# Reading a nanobody interface on a DUF2281 protein

The target is a DUF2281 domain-containing protein from Pseudomonadota, and the sequence used here may be one domain of it. Its site combines a helical surface with an adjoining loop.

Target sequence: MNKENASKLWKIIQDAGDYLVGQLPDHPNHPKGRNPYAHVAICVKSKFNASYKDIPDDQLDDVIKYIEFLKENPS

Starting nanobody (VHH): QVQLVESGGGMVQPGGSLRLSCAASGFTFSDAYLSWVRRAPGKGPEWVSDILGDGDHTWYADSVKGRFTISRDNAKNTLYLQMNSLKPEDTALYYCARDEVRGGIPEYHWGQGTQVTVSS

Folding the sequences together gives this model.
């Protein structure tokens, strides 16, 4: 993504992380809680097969829609 | 095959410093989201820090904020943890971990760990 879209997307990732605080299921590797910001970023990378910064600009809306899905389906 | 090899542990006095390294192979390092996790004697794993693929975003557990710094060198496929102002409660086996999601489920790949002992 270009610099402006990458910054916008990062803010959307942060907002999703804020929303997910305390909502993610427990994981044995994180008995004191999970990092929801990293979780969203990892899921985006897995879904789009690239770091959020490297996803093509024309997929920005698809990434945003997926992030909304993650907020509604904490896993 | 994914390999993560931690090093740089040792014995140090309280207030001292250590720098841990994690040599990685078998995956595209610059794409990987990575973590430091520690296991104190008789305790389960405790997350320490996360870093994204280009190093632009980092997070720390409250217990280590201001004392530990995660970093990465993508040219050397190496993850680092700089540990300053060490305390006895930092005594643990330290692992680097590769954070993955497969089919919506988190998966972690671990190294063997490197021992850090903080004792007077």
């Amino acid at each position: 993504m270009n610099k402006e879209n990458a910054s916008k997307l990062w803010k959307i990732i942060q907002d999703a992380g804020d929303y997910l605080v305390g909502q993610l299921p427990d994981h044995p590797n994180h008995p004191k809680g999970r990092n929801p910001y990293a979780h969203v970023a990892i899921c985006v990378k897995s879904k789009f097969n690239a770091s959020y910064k490297d996803i093509p600009d024309d997929q920005l809306d698809d990434v945003i829609k997926y992030i909304e899905f993650l907020k509604e389906n904490p896993s | 095959q994914v390999q993560l090899v931690e090093s740089g542990g040792g014995m140090v006095q309280p207030g001292g410093s250590l720098r841990l390294s994690c040599a990685a192979s078998g995956f595209t390092f610059s794409d990987a989201y990575l973590s430091w996790v520690r296991r104190a004697p008789g305790k389960g794993p405790e997350w320490v820090s996360d870093i994204l693929g280009d190093g632009d975003h980092t997070w720390y557990a409250d217990s280590v904020k201001g004392r530990f710094t995660i970093s990465r060198d993508n040219a050397k496929n190496t993850l680092y943890l700089q540990m300053n102002s060490l305390k006895p409660e930092d005594t643990a086996l330290y692992y680097c971990a590769r954070d993955e999601v497969r089919g919506g489920i988190p998966e972690y790949h671990w190294g063997q760990g490197t021992q850090v002992t903080v004792s007077s």

Numbering runs sequentially along each chain, without an antibody scheme. The target's helices present Trp10, Ile42, Lys45, Tyr52 and Lys53, and the loop includes His27 through Asn35.

All structures here are predictions, and every verdict on binding is computed from them rather than measured. Mutations are always in the nanobody, and each design is built from and compared with the working design, the best one so far.

## The helical surface and its edges

Q: The first design combines Ala32Pro in CDR1, Trp59Tyr in CDR2 and Val101Ile in CDR3. Ala32 has no steady partner, Trp59 rests against target Trp10, Asn35, Tyr37 and Ala38, and Val101 meets target Ile42, Cys43 and Ser46. What happens?

A: Predicted binding is far weaker, and the nanobody cannot be placed reliably. Tyrosine may cover too little of the surface under the tryptophan, although the other mutations could also contribute.

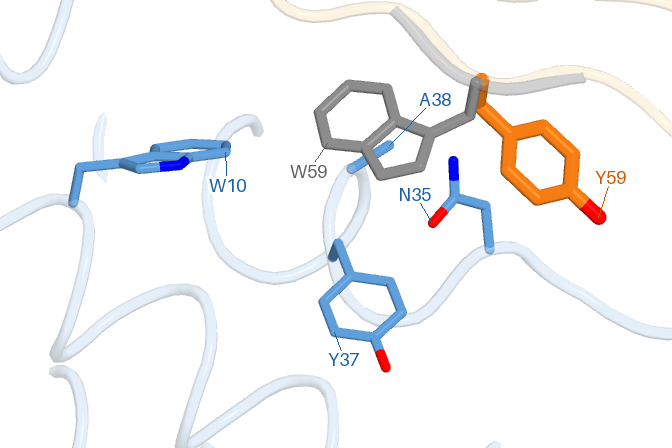
Trp59Tyr is overlaid on the earlier pose, with the old side chain gray, the new one orange, and target Trp10, Asn35, Tyr37 and Ala38 blue. The close-ups each come from a single predicted structure, whose polar contacts are dashed; the text follows the consensus of the predictions, so the two can differ.

Q: Binder Asp54 in CDR2 forms a salt bridge with target Lys53, and Pro106 in CDR3 leans on target His27. How do Asp54Thr and Pro106Ala fare?

A: The pair is expected to hurt. No dependable complex emerges, but threonine cannot form a salt bridge, so the lost charge is a plausible cause.

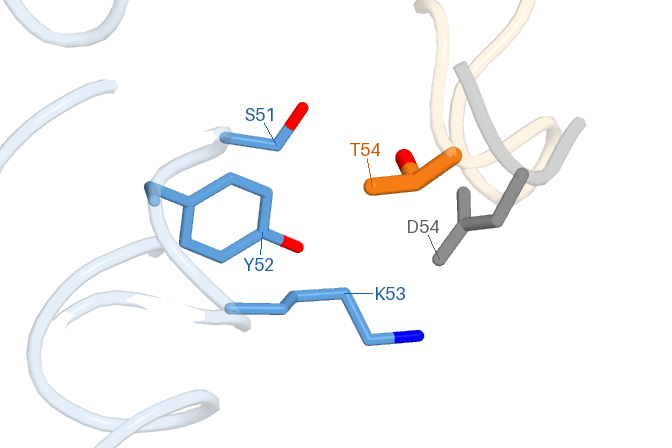
Asp54Thr is shown beside target Ser51, Tyr52 and Lys53.

Q: In CDR2, Asp56 pairs with target Lys53, while His57 touches target Trp10 and hydrogen-bonds to target Tyr52. What follows from Asp56Glu and His57Phe, plus Val101His at the contact with target Ile42 and Cys43?

A: This design is expected to be a weaker binder. Glu56 keeps the salt bridge and hydrogen-bonds to target Tyr52, Phe57 retains only Trp10, and His101 trades target Cys43 and Ser46 for His39. Binder Leu52 and Trp59 both lose contact with Trp10, which suggests poorer packing around that ring.

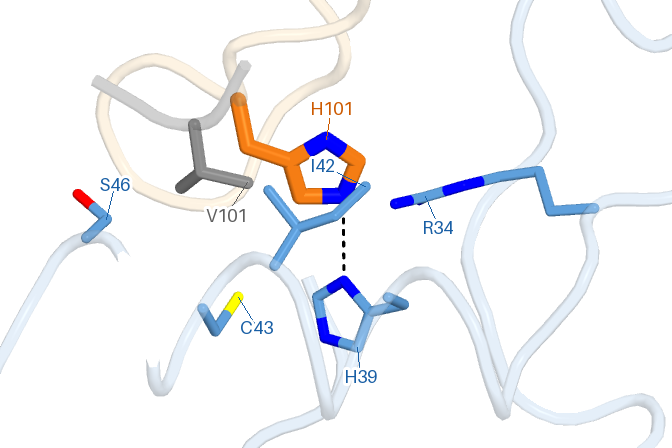
Val101His appears with target Arg34, His39, Ile42, Cys43 and Ser46.

Q: Ala32Trp enlarges a residue with no steady contact, Asp56Tyr replaces a partner of target Lys53, and Trp59His changes the ring beside target Trp10 and Tyr37. What is the effect?

A: Predicted binding is much weaker, with no trustworthy arrangement of the chains. A smaller ring, a lost charge or crowding in CDR1 could each be responsible.

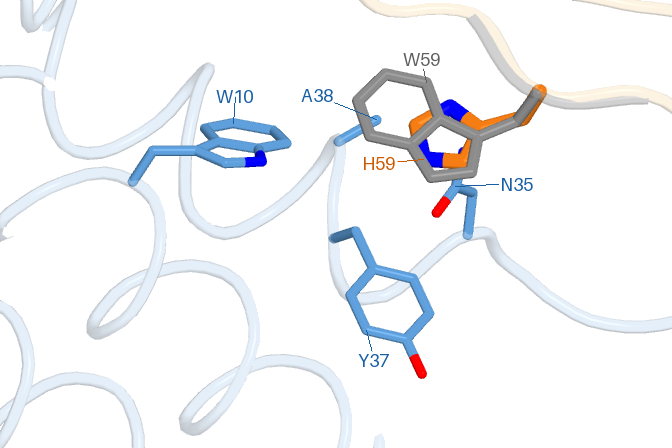
Trp59His is laid onto the earlier pose near target Trp10, Asn35, Tyr37 and Ala38.

## Between the target's loop and helices

Q: Tyr33 in CDR1 touches target Ile42, binder His57 meets target Trp10 and Tyr52, and Tyr108 in CDR3 lies along target His27, Asn29 and His30. What do Tyr33Met, His57Trp and Tyr108Leu do?

A: They are expected to hurt badly, and the binding geometry is uncertain. Leucine cannot reproduce the tyrosine's hydrogen bond to target His30, and tryptophan may be too bulky at position 57.

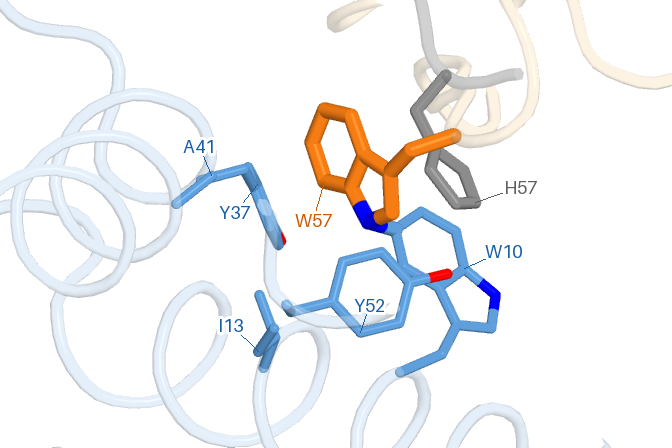
His57Trp is shown among target Trp10, Ile13, Tyr37, Ala41 and Tyr52.

Q: Leu52 in CDR2 sits against target Trp10 and Ala41, Asp99 in CDR3 grazes target Ile42, and Tyr108 hydrogen-bonds to target His30. How does a design with Leu52Lys, Asp99Leu and Tyr108Arg compare?

A: It is expected to be a far weaker binder. Its contacts cannot be read reliably, but burying a charged lysine in a nonpolar patch is probably costly.

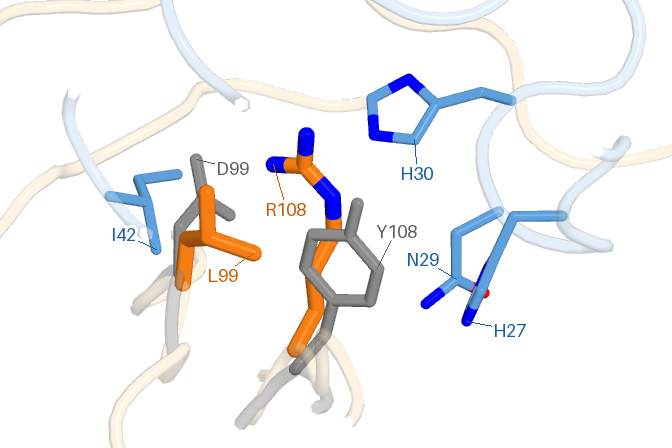
Tyr108Arg and Asp99Leu are overlaid on the earlier pose with target His27, Asn29, His30 and Ile42.

Q: Now Tyr108Arg, replacing the same ring on the target's loop, comes with Gly53Asp in CDR2, where glycine has no steady partner. What results?

A: Predicted binding is stronger, and this becomes the working design. Asp53 hydrogen-bonds to target Ser51, despite the nearby like charge of the target's own Asp54. Arg108 hydrogen-bonds to target His30 and the Asn29 backbone. Binder Trp47 and Pro106 gain backbone hydrogen bonds to the loop, while binder Glu46 loses its salt bridge to target Lys32. The added polar contacts probably outweigh the losses, though neither mutation can be credited alone.

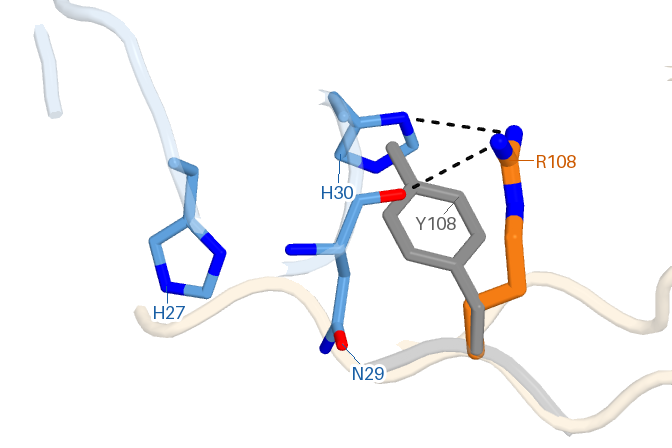
Tyr108Arg appears beside target His27, Asn29 and His30.

Q: His57Leu replaces the ring against target Trp10 and Tyr52, and Glu107Thr changes a CDR3 residue that only brushes target Asn29. Do they help or hurt?

A: They are expected to hurt greatly, leaving no convincing placement. Position 57 is the likelier cause, since leucine has neither histidine's flat shape nor its hydrogen-bonding nitrogens.

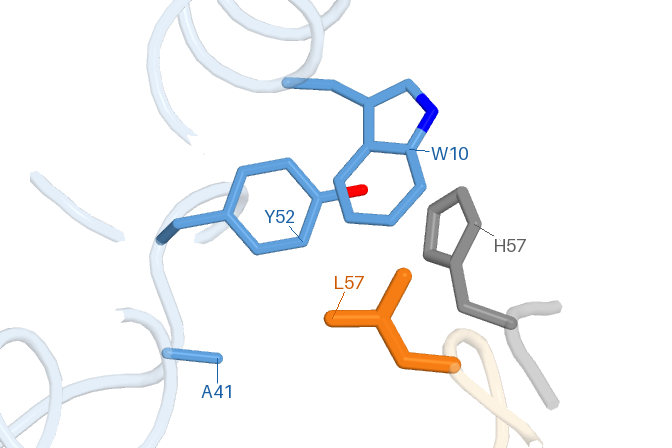
His57Leu is shown with target Trp10, Ala41 and Tyr52.

Q: Binder Tyr33 now contacts target Ala41, Ile42, Lys45 and Ser51, Glu100 in CDR3 skims target Ile42, and Arg108 bonds to target Asn29 and His30. What comes of Tyr33Asp, Glu100Tyr and Arg108Tyr?

A: The result is expected to be a stronger binder, and all three mutations carry forward. Asp33 stays against target Ile42, and both it and binder Asp53 form salt bridges with target Lys45. Tyr100 remains peripheral, while the restored Tyr108 rests on target His30 and Pro31. Giving the lysine acidic partners is a plausible source of the gain, though it is not tested separately.

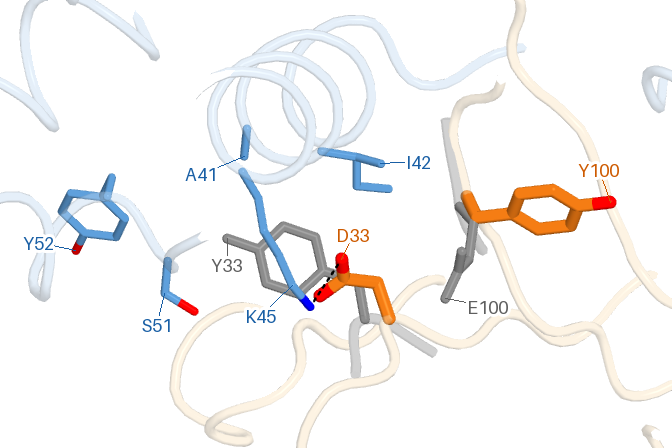
Tyr33Asp and Glu100Tyr appear with target Ala41, Ile42, Lys45, Ser51 and Tyr52.

## The aromatic patch and CDR3

Q: Binder Asp33 pairs with target Lys45, His57 meets target Trp10 and Tyr52, and Ile105 in CDR3 has no lasting contact. How do Asp33Asn, His57Met and Ile105Arg fare?

A: Predicted binding is far weaker, and the complex is poorly defined. Asparagine keeps roughly aspartate's shape without its charge, and methionine is a poor hydrogen-bond partner, so both may give up useful polar contacts.

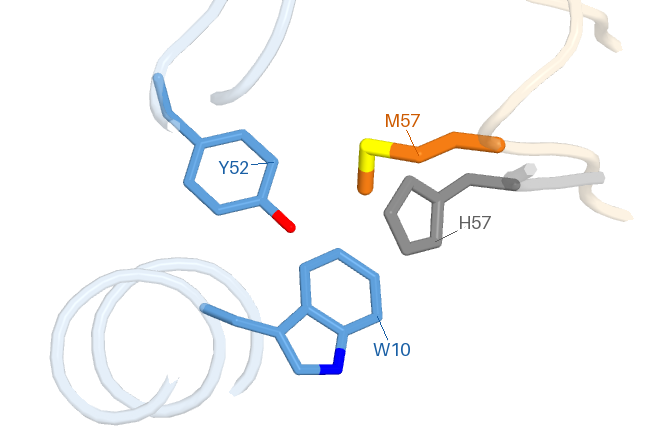
His57Met is shown next to target Trp10 and Tyr52.

Q: Asp31 in CDR1 makes a backbone hydrogen bond to target Lys45, Trp59 covers the patch around target Trp10, and Tyr108 touches target His30 and Pro31. What about Asp31Glu, Trp59Gln and Tyr108Ile?

A: This combination is expected to be a much weaker binder. There is no reliable structure to inspect, but removing broad aromatic side chains probably costs packing on both helix and loop.

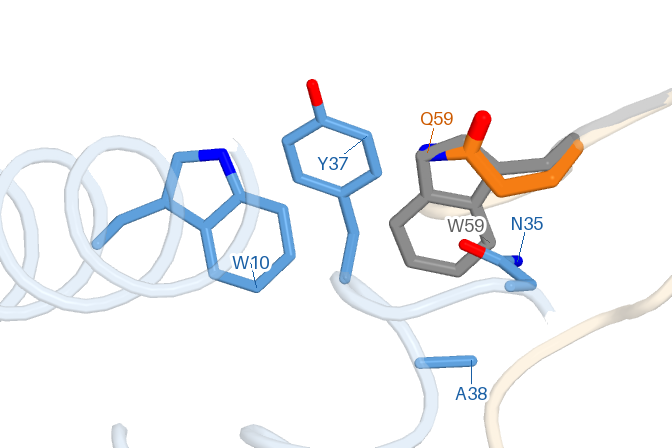
Trp59Gln is set on the earlier pose beside target Trp10, Asn35, Tyr37 and Ala38.

Q: His57Arg changes the partner of target Trp10 and Tyr52, while Tyr100Gly removes a side chain that hardly reaches target Ile42. What is the outcome?

A: The pair is expected to hurt severely. Yet Arg57 keeps histidine's contacts and Gly100 still grazes Ile42, so local contacts do not explain the result. Framework residues Val37 and Pro45 lose their hold on target Pro31, and glycine may loosen CDR3.

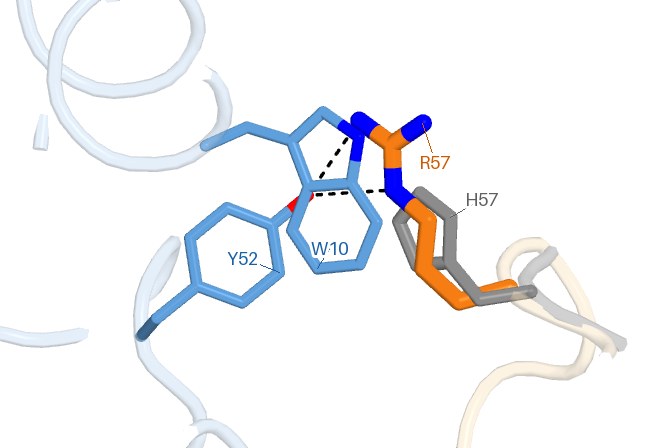
His57Arg appears with target Trp10 and Tyr52.

Q: Within CDR3, Tyr100 brushes target Ile42, Arg102 has no steady partner, and Pro106 lies against target His30 with a backbone hydrogen bond. What do Tyr100Pro, Arg102Glu and Pro106Ile do?

A: Predicted binding is much weaker. The nanobody shifts, with Ile106 keeping target His30 and adding a backbone hydrogen bond to Asn29, while binder Val37 and Trp47 leave target Pro31. Moving a proline within CDR3 may reshape it and unseat the framework.

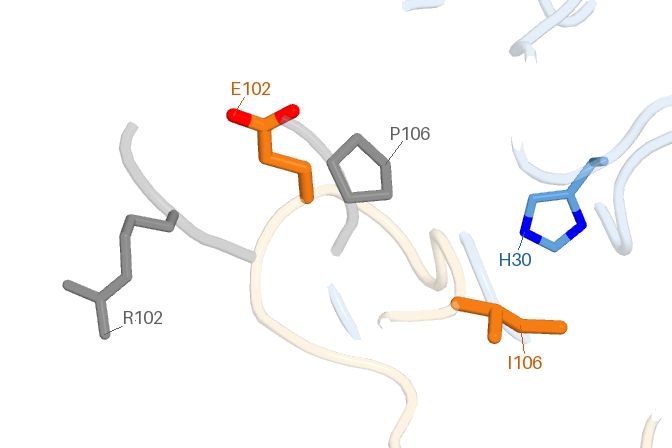
Pro106Ile and Arg102Glu are shown with target His30, the old binder laid onto the new pose.

Q: Binder His57 touches target Trp10 and Tyr52, whereas Ile105 and Glu107 now make no steady contact. How does a design with His57Ile, Ile105Glu and Glu107Thr compare?

A: It is expected to be a far weaker binder, with no settled position on the target. Suspicion falls on His57Ile, the only mutation at a direct contact, although indirect CDR3 effects remain possible.

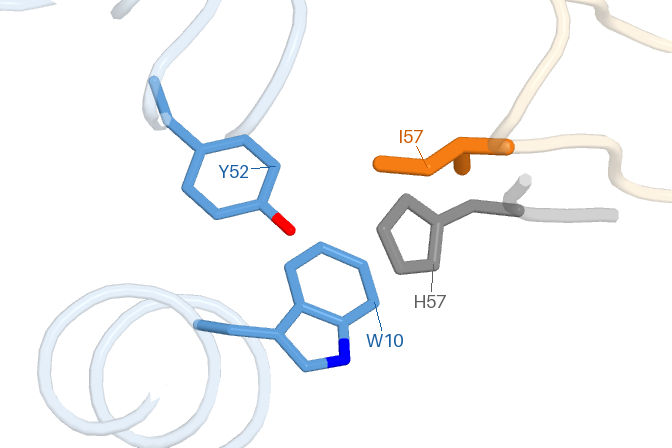
His57Ile is drawn beside target Trp10 and Tyr52.

Q: Asp54Glu, His57Ile and Trp59Asn all fall in CDR2. The first lengthens a partner of target Lys53, and the others replace rings that meet target Trp10, Tyr37 and Tyr52. What happens?

A: Together they are expected to hurt greatly, and no credible binding mode appears. Glutamate preserves the charge, so the missing rings seem the likelier explanation.

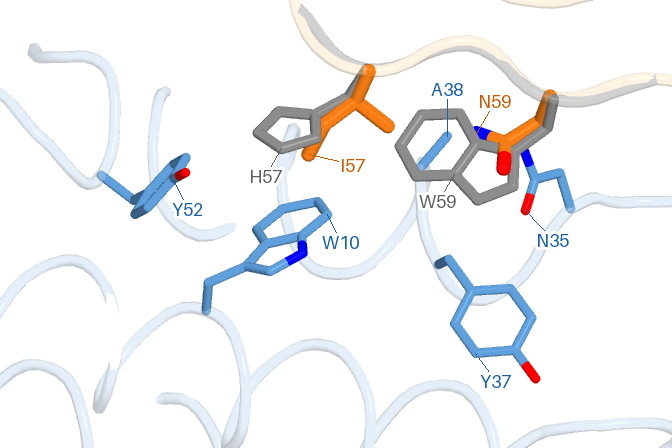
Trp59Asn and His57Ile are overlaid on the earlier pose with target Trp10, Asn35, Tyr37, Ala38 and Tyr52.

Q: What if only those two neighbours of target Trp10 change, through His57Leu and Trp59Gln?

A: Predicted binding is again far weaker, and the contacts are unresolved. With nothing else mutated, at least one of these replacements is poorly tolerated, probably because it fits the aromatic patch less closely.

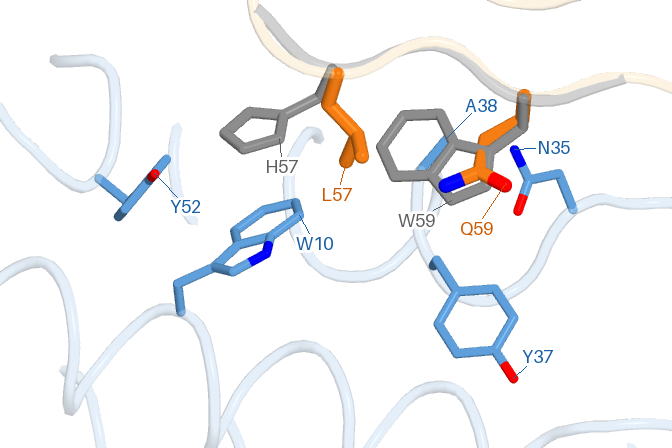
Trp59Gln and His57Leu are placed on the earlier pose near target Trp10, Asn35, Tyr37, Ala38 and Tyr52.

## Around target His30 and Ile42

Q: In CDR3, Asp99 just reaches target Ile42, Pro106 rests on target His30, and Glu107 has no lasting partner. What follows from Asp99His, Pro106Asp and Glu107Gln?

A: These mutations are expected to help, and all enter the working design. His99 settles against target Ile42. Asp106 keeps the His30 contacts while adding a salt bridge to target Arg34 and a hydrogen bond to target His39. Gln107 makes no steady contact. Better charge pairing and closer packing probably contribute, in unknown shares.

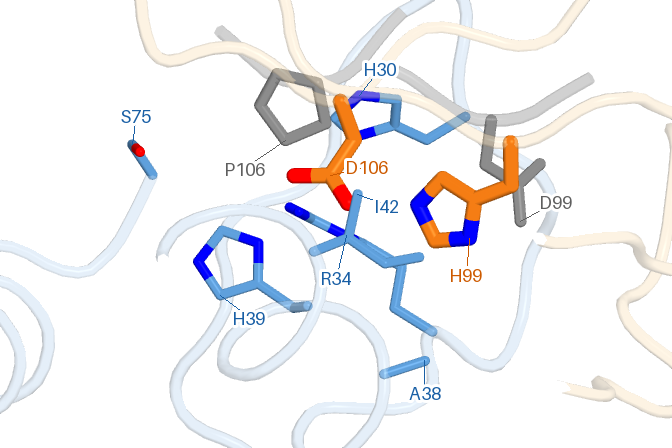
Pro106Asp and Asp99His appear with target His30, Arg34, Ala38, His39, Ile42 and Ser75.

Q: Binder Asp31 has a backbone hydrogen bond to target Lys45, Asp56 pairs with target Lys53, and His99 lies on target Ile42. What is the effect of Asp31Glu, Asp56Glu and His99Met?

A: Predicted binding is about the same, so the working design stays. Both glutamates keep the aspartates' contacts, suggesting room for a longer acid. Met99 only brushes target Ala38 and Ile42, a loss perhaps offset by binder Asp106 reaching Ile42.

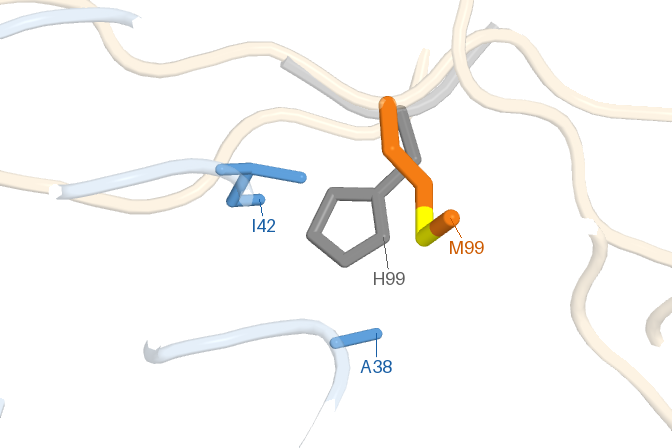
His99Met is shown near target Ala38 and Ile42.

## The whole interface

The best design overall is the one completed by Asp99His, Pro106Asp and Glu107Gln, which also carries Tyr33Asp, Gly53Asp and Glu100Tyr. Its interface is modelled with confidence, and it is expected to be a far stronger binder than the starting nanobody.

Final sequence: QVQLVESGGGMVQPGGSLRLSCAASGFTFSDADLSWVRRAPGKGPEWVSDILDDGDHTWYADSVKGRFTISRDNAKNTLYLQMNSLKPEDTALYYCARHYVRGGIDQYHWGQGTQVTVSS

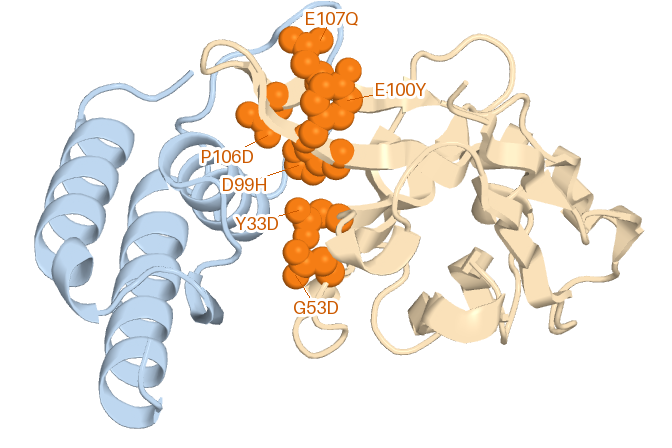
The final complex shows the target in pale blue and the binder in pale orange, with side chains that differ from the start as orange spheres.

The predictions favor acidic side chains facing the target's basic ones: binder Asp33 and Asp53 at Lys45, Asp54 and Asp56 at Lys53, and Asp106 at Arg34. Glutamate also appears acceptable at binder positions 31 and 56.

Around target Trp10, they favor a nonpolar Leu52, a hydrogen-bonding His57 and the broad ring of Trp59, with binder His99 and Val101 covering target Ile42. The target's loop is best matched by binder Tyr108 together with framework residues Val37, Pro45, Trp47 and Trp110, although arginine can also serve at 108.

Because the mutations come in groups, the cautions are inferences. Every design that replaces His57 or Trp59 has weaker predicted binding, as does every design that neutralizes an acid paired with target Lys45 or Lys53. The predictions also favor keeping lysine out of binder position 52, and glycine and proline out of position 100, where a residue with little direct contact may still shape CDR3.